Designing a minibinder for a periplasmic protein from Gammaproteobacteria

Target sequence, possibly one domain of the protein: MKITIKIMALLCTCYCLNAYSAAQMDISLTLPEITEGQYHRPYVAVWVEDSHAKHQATIALWREEKGFKWLKDIQRWWRKAGRDDKELVDAMTSATRPAGQYRLTWDGLNQNKQALTAGNYTLLVEVVREHGGRSLVKHPFVLNEKFNTTLAATAETGPITITYQ

Starting binder: QKLSKKEKKKKKKMAKFRKRMKELAPLFPNPEDAKEFLKYFERFMEDFEDDDDFDEDDFEKDIDDFFDLFRYFLRERRR

A model of the two together, with the target as the first chain:
């Protein structure tokens, strides 16, 4: 009886510790208004790679259905994730967005909703416009180590604010 | 400035690929199509240059995908 109660309390503590260990990442992405040239809404991918540059999770994929070829304009994401995973492409595809600010959330888990191993990871943001530019923003981080930072604007992105809690 | 065997092989393959792509640019019927093709080509090259996880088999797949994109550009522009 007493041993059984202690084992149950230990198992409950383990469940609570696992539930508390997954930090959530909030990403504020700014898509700037661009008035030079012919404007098209950008294709956007936001994802996480491990320390060996292997895809772990896609957070957002914004594209238009103008033909299969336009997914290849998000060239790093396509090579690391989309080329070999049609189900991922279909599950994550959403419409393009106009200029503005957008909030994205990552639950800290891989694409299969499983825990990641401790260590170093990279958040990637790839933004590409037809007849326009390309930005590939990388931010390294340590899994479950909290931070708050703002990344500077680039050619195709405004400032990006990341809160990891 | 010491390059590993893997980095030397990567540089050699990338130089060969750049040479082949320069030979393809004159095949475009107009300069706007050539500019767009070269833009996609440079994006491929930038991603390969930044990739610490270079794999020869993945590189050959990326080359095949790029030639499919090239054929798509030629077909769509001719219509």

All structures and binding outcomes here are computed predictions, not measurements.

1. Q: Is the binder with M21L and D68E predicted to hold the target more tightly?

A: Seemingly not; its grip stays similar. Position 21, in helix 1, makes no steady contact either way, and either acid at 68, in helix 3, only grazes target K72. The starting design remains the incumbent.

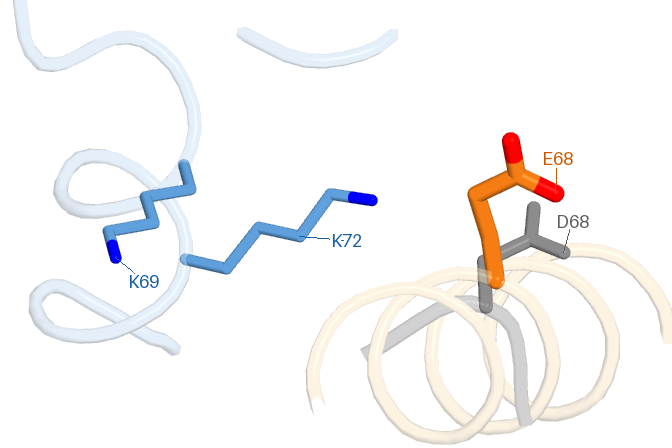
D68E near target K69 and K72, with the old side chain gray, the new one orange and target residues blue. Dashes in these pictures mark polar contacts in a single prediction; the discussion ignores those that don't recur across predictions.

2. Q: Does the F48L design retain less predicted affinity than the incumbent?

A: No, it holds more. In helix 2, F48 only brushes target R79, whereas L48 packs against it. The smaller, branched side chain may fit better along the arginine's hydrocarbon stem. F48L is carried forward.

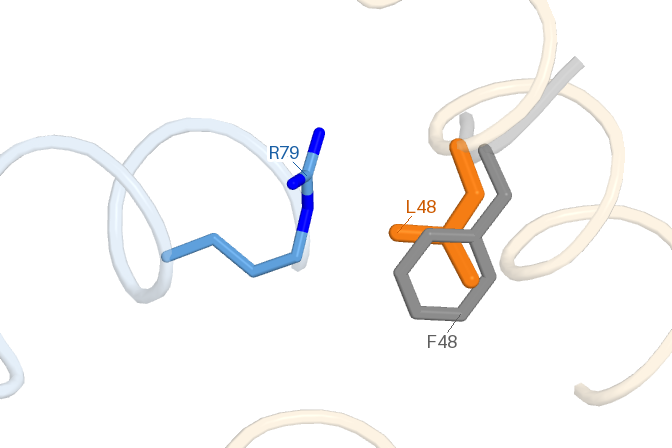
F48L beside target R79.

3. Q: Predicted gain, loss or no change from R43F with L69D?

A: Essentially no change. In helix 2, R43 hydrogen-bonds to the backbone of target G132 and rests on R134; F43 gives up that bond and lies on G133 and R134. In helix 3, position 69 moves from target L71 to K72. The effects could be small or could cancel. Neither substitution is kept.

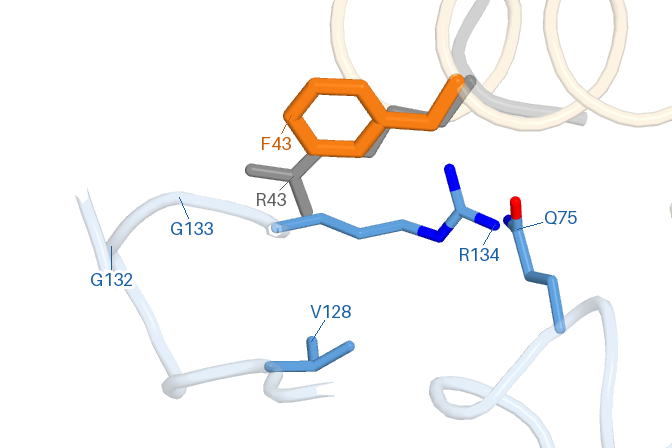
R43F with target Q75, V128, G132, G133 and R134.

4. Q: Does the R43Y, Y72N design hold on more tightly in the prediction?

A: Seemingly yes, by a large margin. Y43 trades the arginine's hydrogen bond for packing on target G133 and R134, while N72, in helix 3, gives up the tyrosine's contact with target F68. The pose shifts: binder F37 reaches target W70 and binder E36 engages H131 more fully, though binder D53 loses its salt bridge to K54. Removing a bulky ring may let helix 2 settle, but neither substitution is tested alone. Both are carried forward.

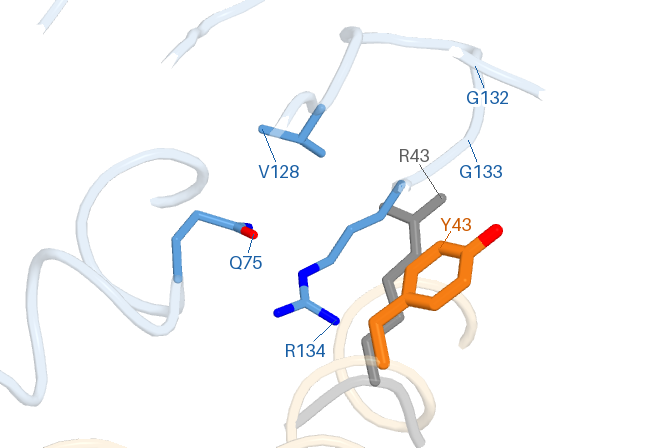
R43Y with target Q75, V128, G132, G133 and R134.

5. Q: Is the E36Q, D65P design expected to retain less affinity than the incumbent?

A: No, it holds more. In helix 2, Q36 still packs on target F68 and H131 but lacks the glutamate's hydrogen bonds to H131. In helix 3, D65 forms a salt bridge with target R83, whereas P65 packs on D73. Binder Y40 also gains contact with target F68. Better packing may outweigh the lost polar bonds, though the credit cannot be divided. This design becomes the incumbent.

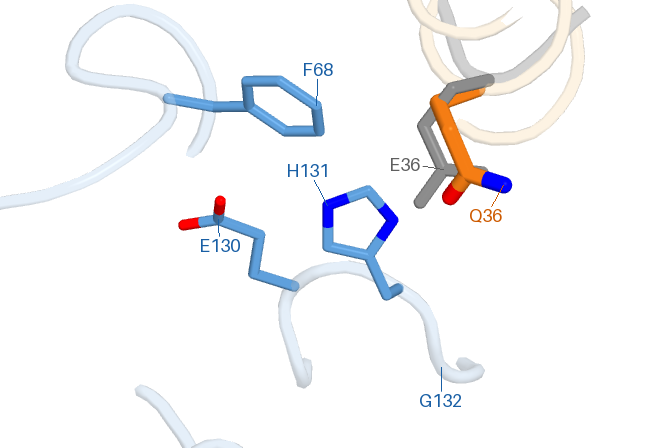
E36Q with target F68, E130, H131 and G132.

6. Q: Gain, loss or no change in modelled binding from K61R with E76Y?

A: Loss. Both sit in helix 3. Like the lysine, R61 packs on target R83; it adds a backbone hydrogen bond there and a salt bridge to D84, but crowds R83 with like charge. Position 76 makes no steady contact either way. Repulsion, or binder Y40 slipping off target F68, may explain the decline. The incumbent stays.

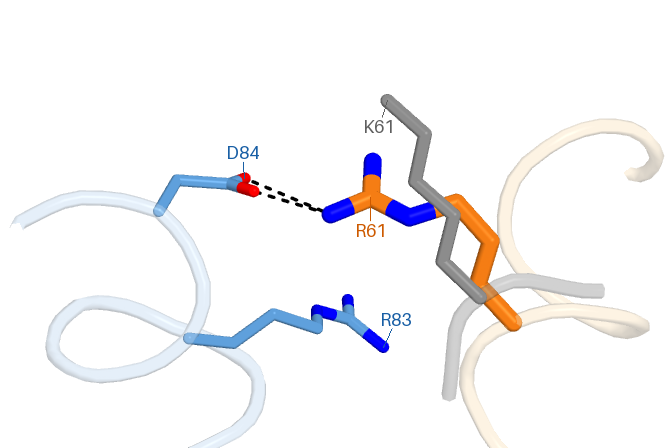
K61R beside target R83 and D84.

7. Q: Do P65D and E76Y give a tighter predicted hold?

A: Seemingly not; the grip loosens greatly. D65 replaces proline's packing on target D73 with salt bridges to K72 and R83 and a hydrogen bond to W78. Y76 now reaches target K69 and W70. However, the pose shifts, taking binder Q36 off F68 and H131, and binder F37 off W70. The new contacts apparently cannot compensate, and the pair is dropped.

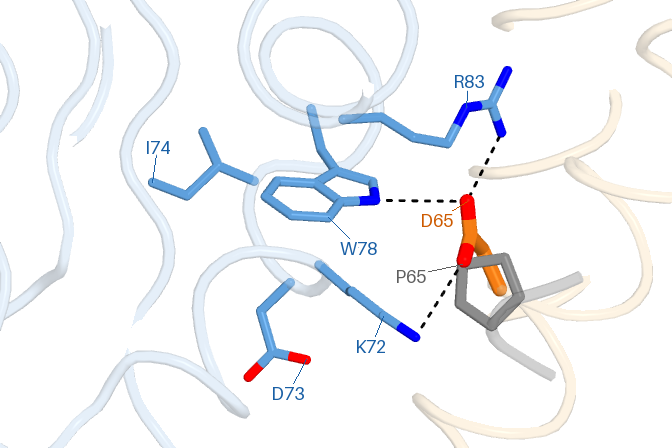
P65D with target K72, D73, I74, W78 and R83.

8. Q: Does the K39R, P65D design retain less computed affinity than the incumbent?

A: Yes, far less. In helix 2, R39 keeps the lysine's hydrogen bond to the backbone of target G132. D65 again leaves target D73 and pairs with R83, while binder F37 loses W70 and binder Y40 loses F68 and V128. Both designs restoring D65 suffer, suggesting that proline supports the aromatic packing, although each carries another substitution. Neither change is kept.

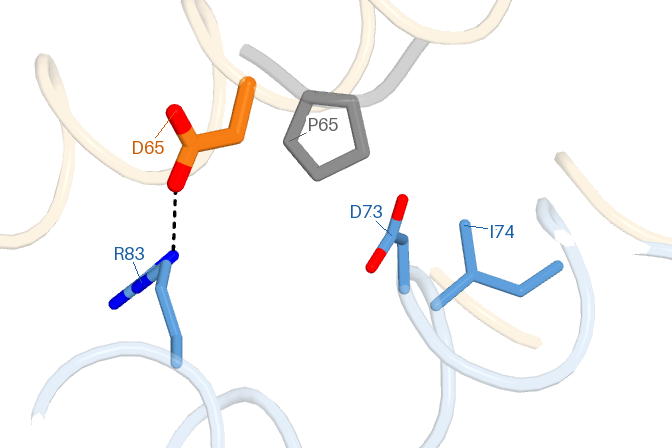
P65D with target D73, I74 and R83.

9. Q: Gain, loss or no change predicted for K61E with D62S?

A: A large loss. In helix 3, E61 keeps the packing on target R83 and adds a salt bridge, but sits near the like-charged D84. S62 has just a hydrogen bond to R83, where D62 makes a salt bridge and also packs on R79. Moving the negative charge from 62 to 61 seems to suit this patch poorly. The incumbent stands.

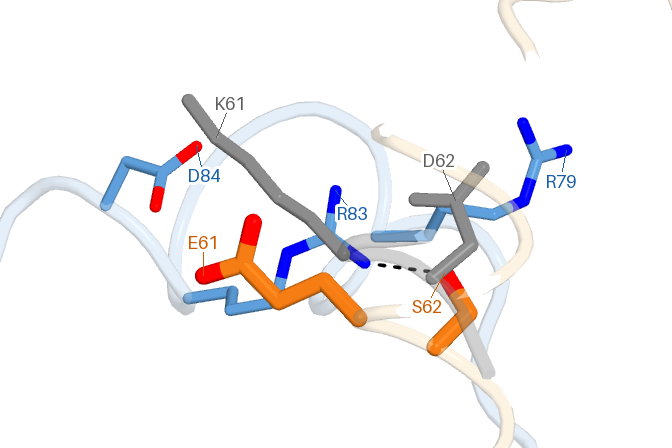
K61E and D62S with target R79, R83 and D84.

10. Q: Is the Q36L, D58W design modelled to hold on more tightly?

A: Seemingly not; its grip is much looser. Q36 packs on target F68 and H131, but L36 merely skims W70 and H131. In helix 3, D58 grazes target K54 and R83, and W58 only grazes R79. Despite new packing elsewhere, binder F37 loses target W70 and binder Y40 loses F68. Neither hydrophobic replacement appears to find a snug site, and both are discarded.

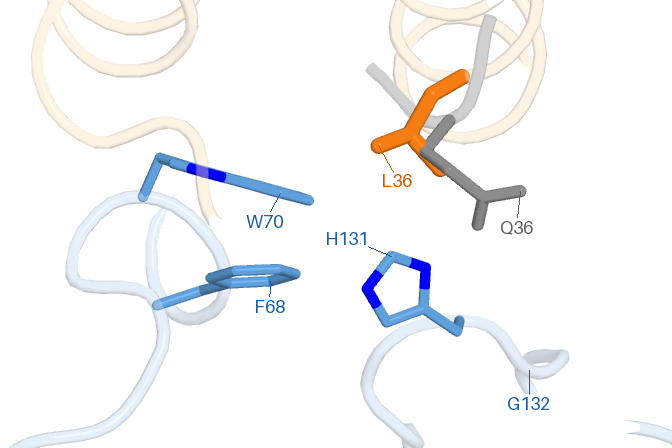
Q36L with target F68, W70, H131 and G132.

11. Q: Does the L69S design retain less predicted affinity than the incumbent?

A: Yes, much less. Serine keeps leucine's contact with target W70 and adds a hydrogen bond to D73, but binder Y40 comes away from target F68 and V128. In this pose, leucine's nonpolar bulk probably helps seat the neighboring aromatic rings. L69 stays.

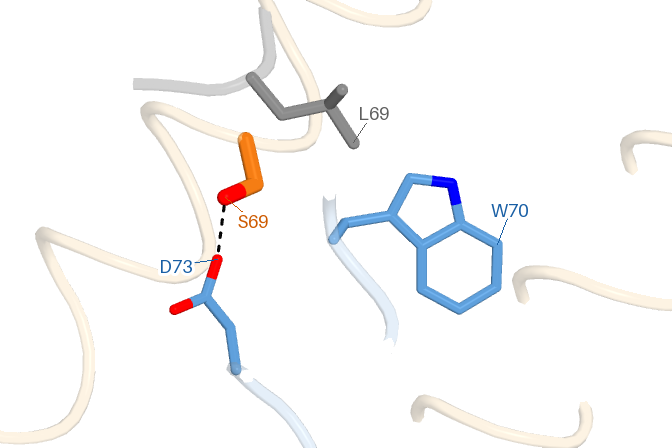
L69S beside target W70 and D73.

12. Q: Gain, loss or no change in expected binding from D33L with D47E?

A: A large loss. In the incumbent's helix 2, D33 rests on target F68, and D47 packs on R76 while forming salt bridges with R76, R79 and R134. The new design cannot be placed reliably on the target, so its contacts are unknown. It is set aside.

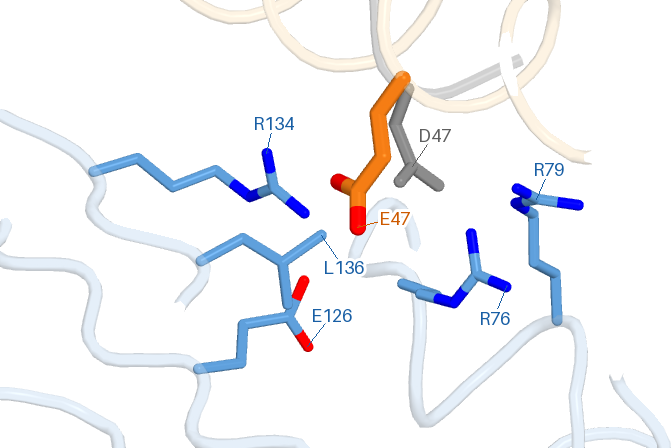
D47E laid onto the incumbent's pose, with target R76, R79, E126, R134 and L136.

13. Q: Do K39L and D47E tighten the predicted hold?

A: Seemingly not; it loosens sharply. Again the binding arrangement is uncertain. Leucine's side chain cannot supply the hydrogen bond that K39 gives the backbone of target G132. D47E is common to this design and the last, hinting that glutamate is too long for the target's arginine cluster, though it is never tested alone. The incumbent is unchanged.

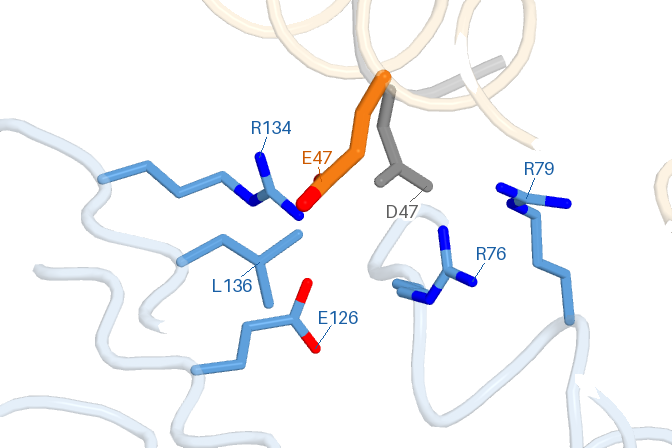
D47E superimposed on the incumbent's pose, with target R76, R79, E126, R134 and L136.

14. Q: Is the L48Q, K61R design computed to retain less affinity than the incumbent?

A: Yes, far less. Q48 packs on target R79, which L48 only brushes in this incumbent, so that contact alone cannot explain which residue suits 48. R61 again pairs with target D84 while crowding R83. Binder Q36 and Y40 lose target F68, and Y40 loses its hydrogen bond to G132, plausibly the main damage. Neither substitution is kept.

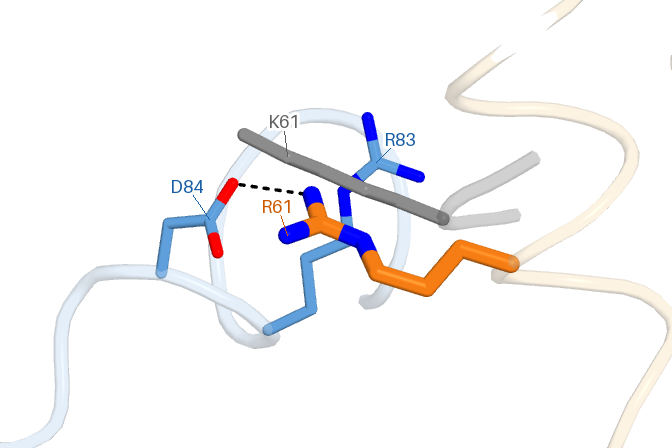
K61R with target R83 and D84.

15. Q: Predicted gain, loss or no change from F44Y with D51Q?

A: A large loss. In helix 2, F44 packs on the nonpolar target I74, whereas Y44 lies on R79. In the following loop, neutral Q51 gives up the aspartate's salt bridges to target R79 and K80 and only skims that patch. Either change could be responsible, and the incumbent stays.

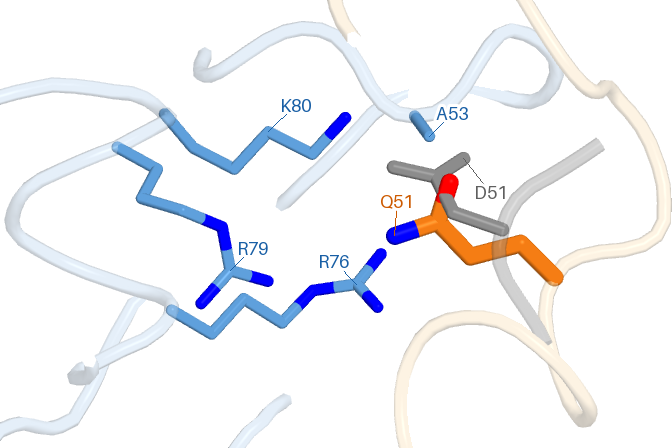
D51Q with target A53, R76, R79 and K80.

The best design overall is design 5, carrying F48L, R43Y, Y72N, E36Q and D65P. Its modelled interface is confident, and it is predicted to bind far better than the start.

Final binder: QKLSKKEKKKKKKMAKFRKRMKELAPLFPNPEDAKQFLKYFEYFMEDLEDDDDFDEDDFEKDIDPFFDLFRNFLRERRR

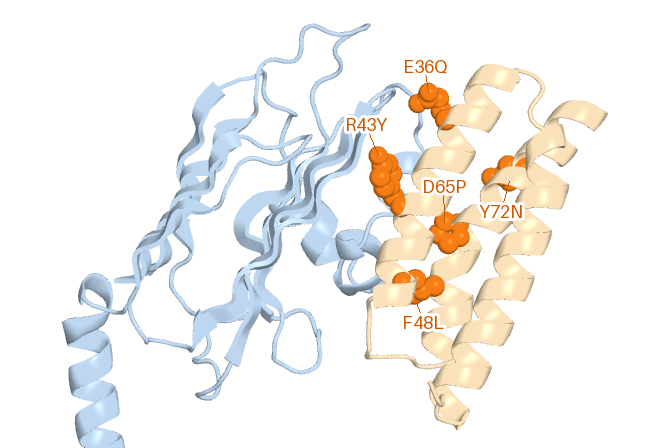
The final complex, with the target pale blue, the binder pale orange and side chains that differ from the start as orange spheres.

The predictions favor a binder that covers the target's nonpolar patch with rings and hydrophobic side chains. Binder Y40 is central, packing on target F68, W70, L71 and V128 and hydrogen-bonding to the backbone of R129, H131 and G132. Around it, binder F37 and L69 meet W70, F44 and F66 meet I74, and Y43 lies on G133 and R134. Binder Q36 rests on F68 and H131, K39 donates a hydrogen bond to G132, and compact P65 sits against D73. Leucine is favored at binder position 48, and a small side chain may suit 72.

They also favor short acids facing the target's positive patch: binder D47 for R76, R79 and R134, D51 for R79 and K80, and D62 for R83. Avoid serine at binder position 69 and, on the evidence of paired substitutions, lengthening D47, neutralizing D51 or D62, restoring D65, or replacing K61 with arginine or glutamate. Above all, avoid buying extra polar bonds at the cost of packing on target F68 and W70.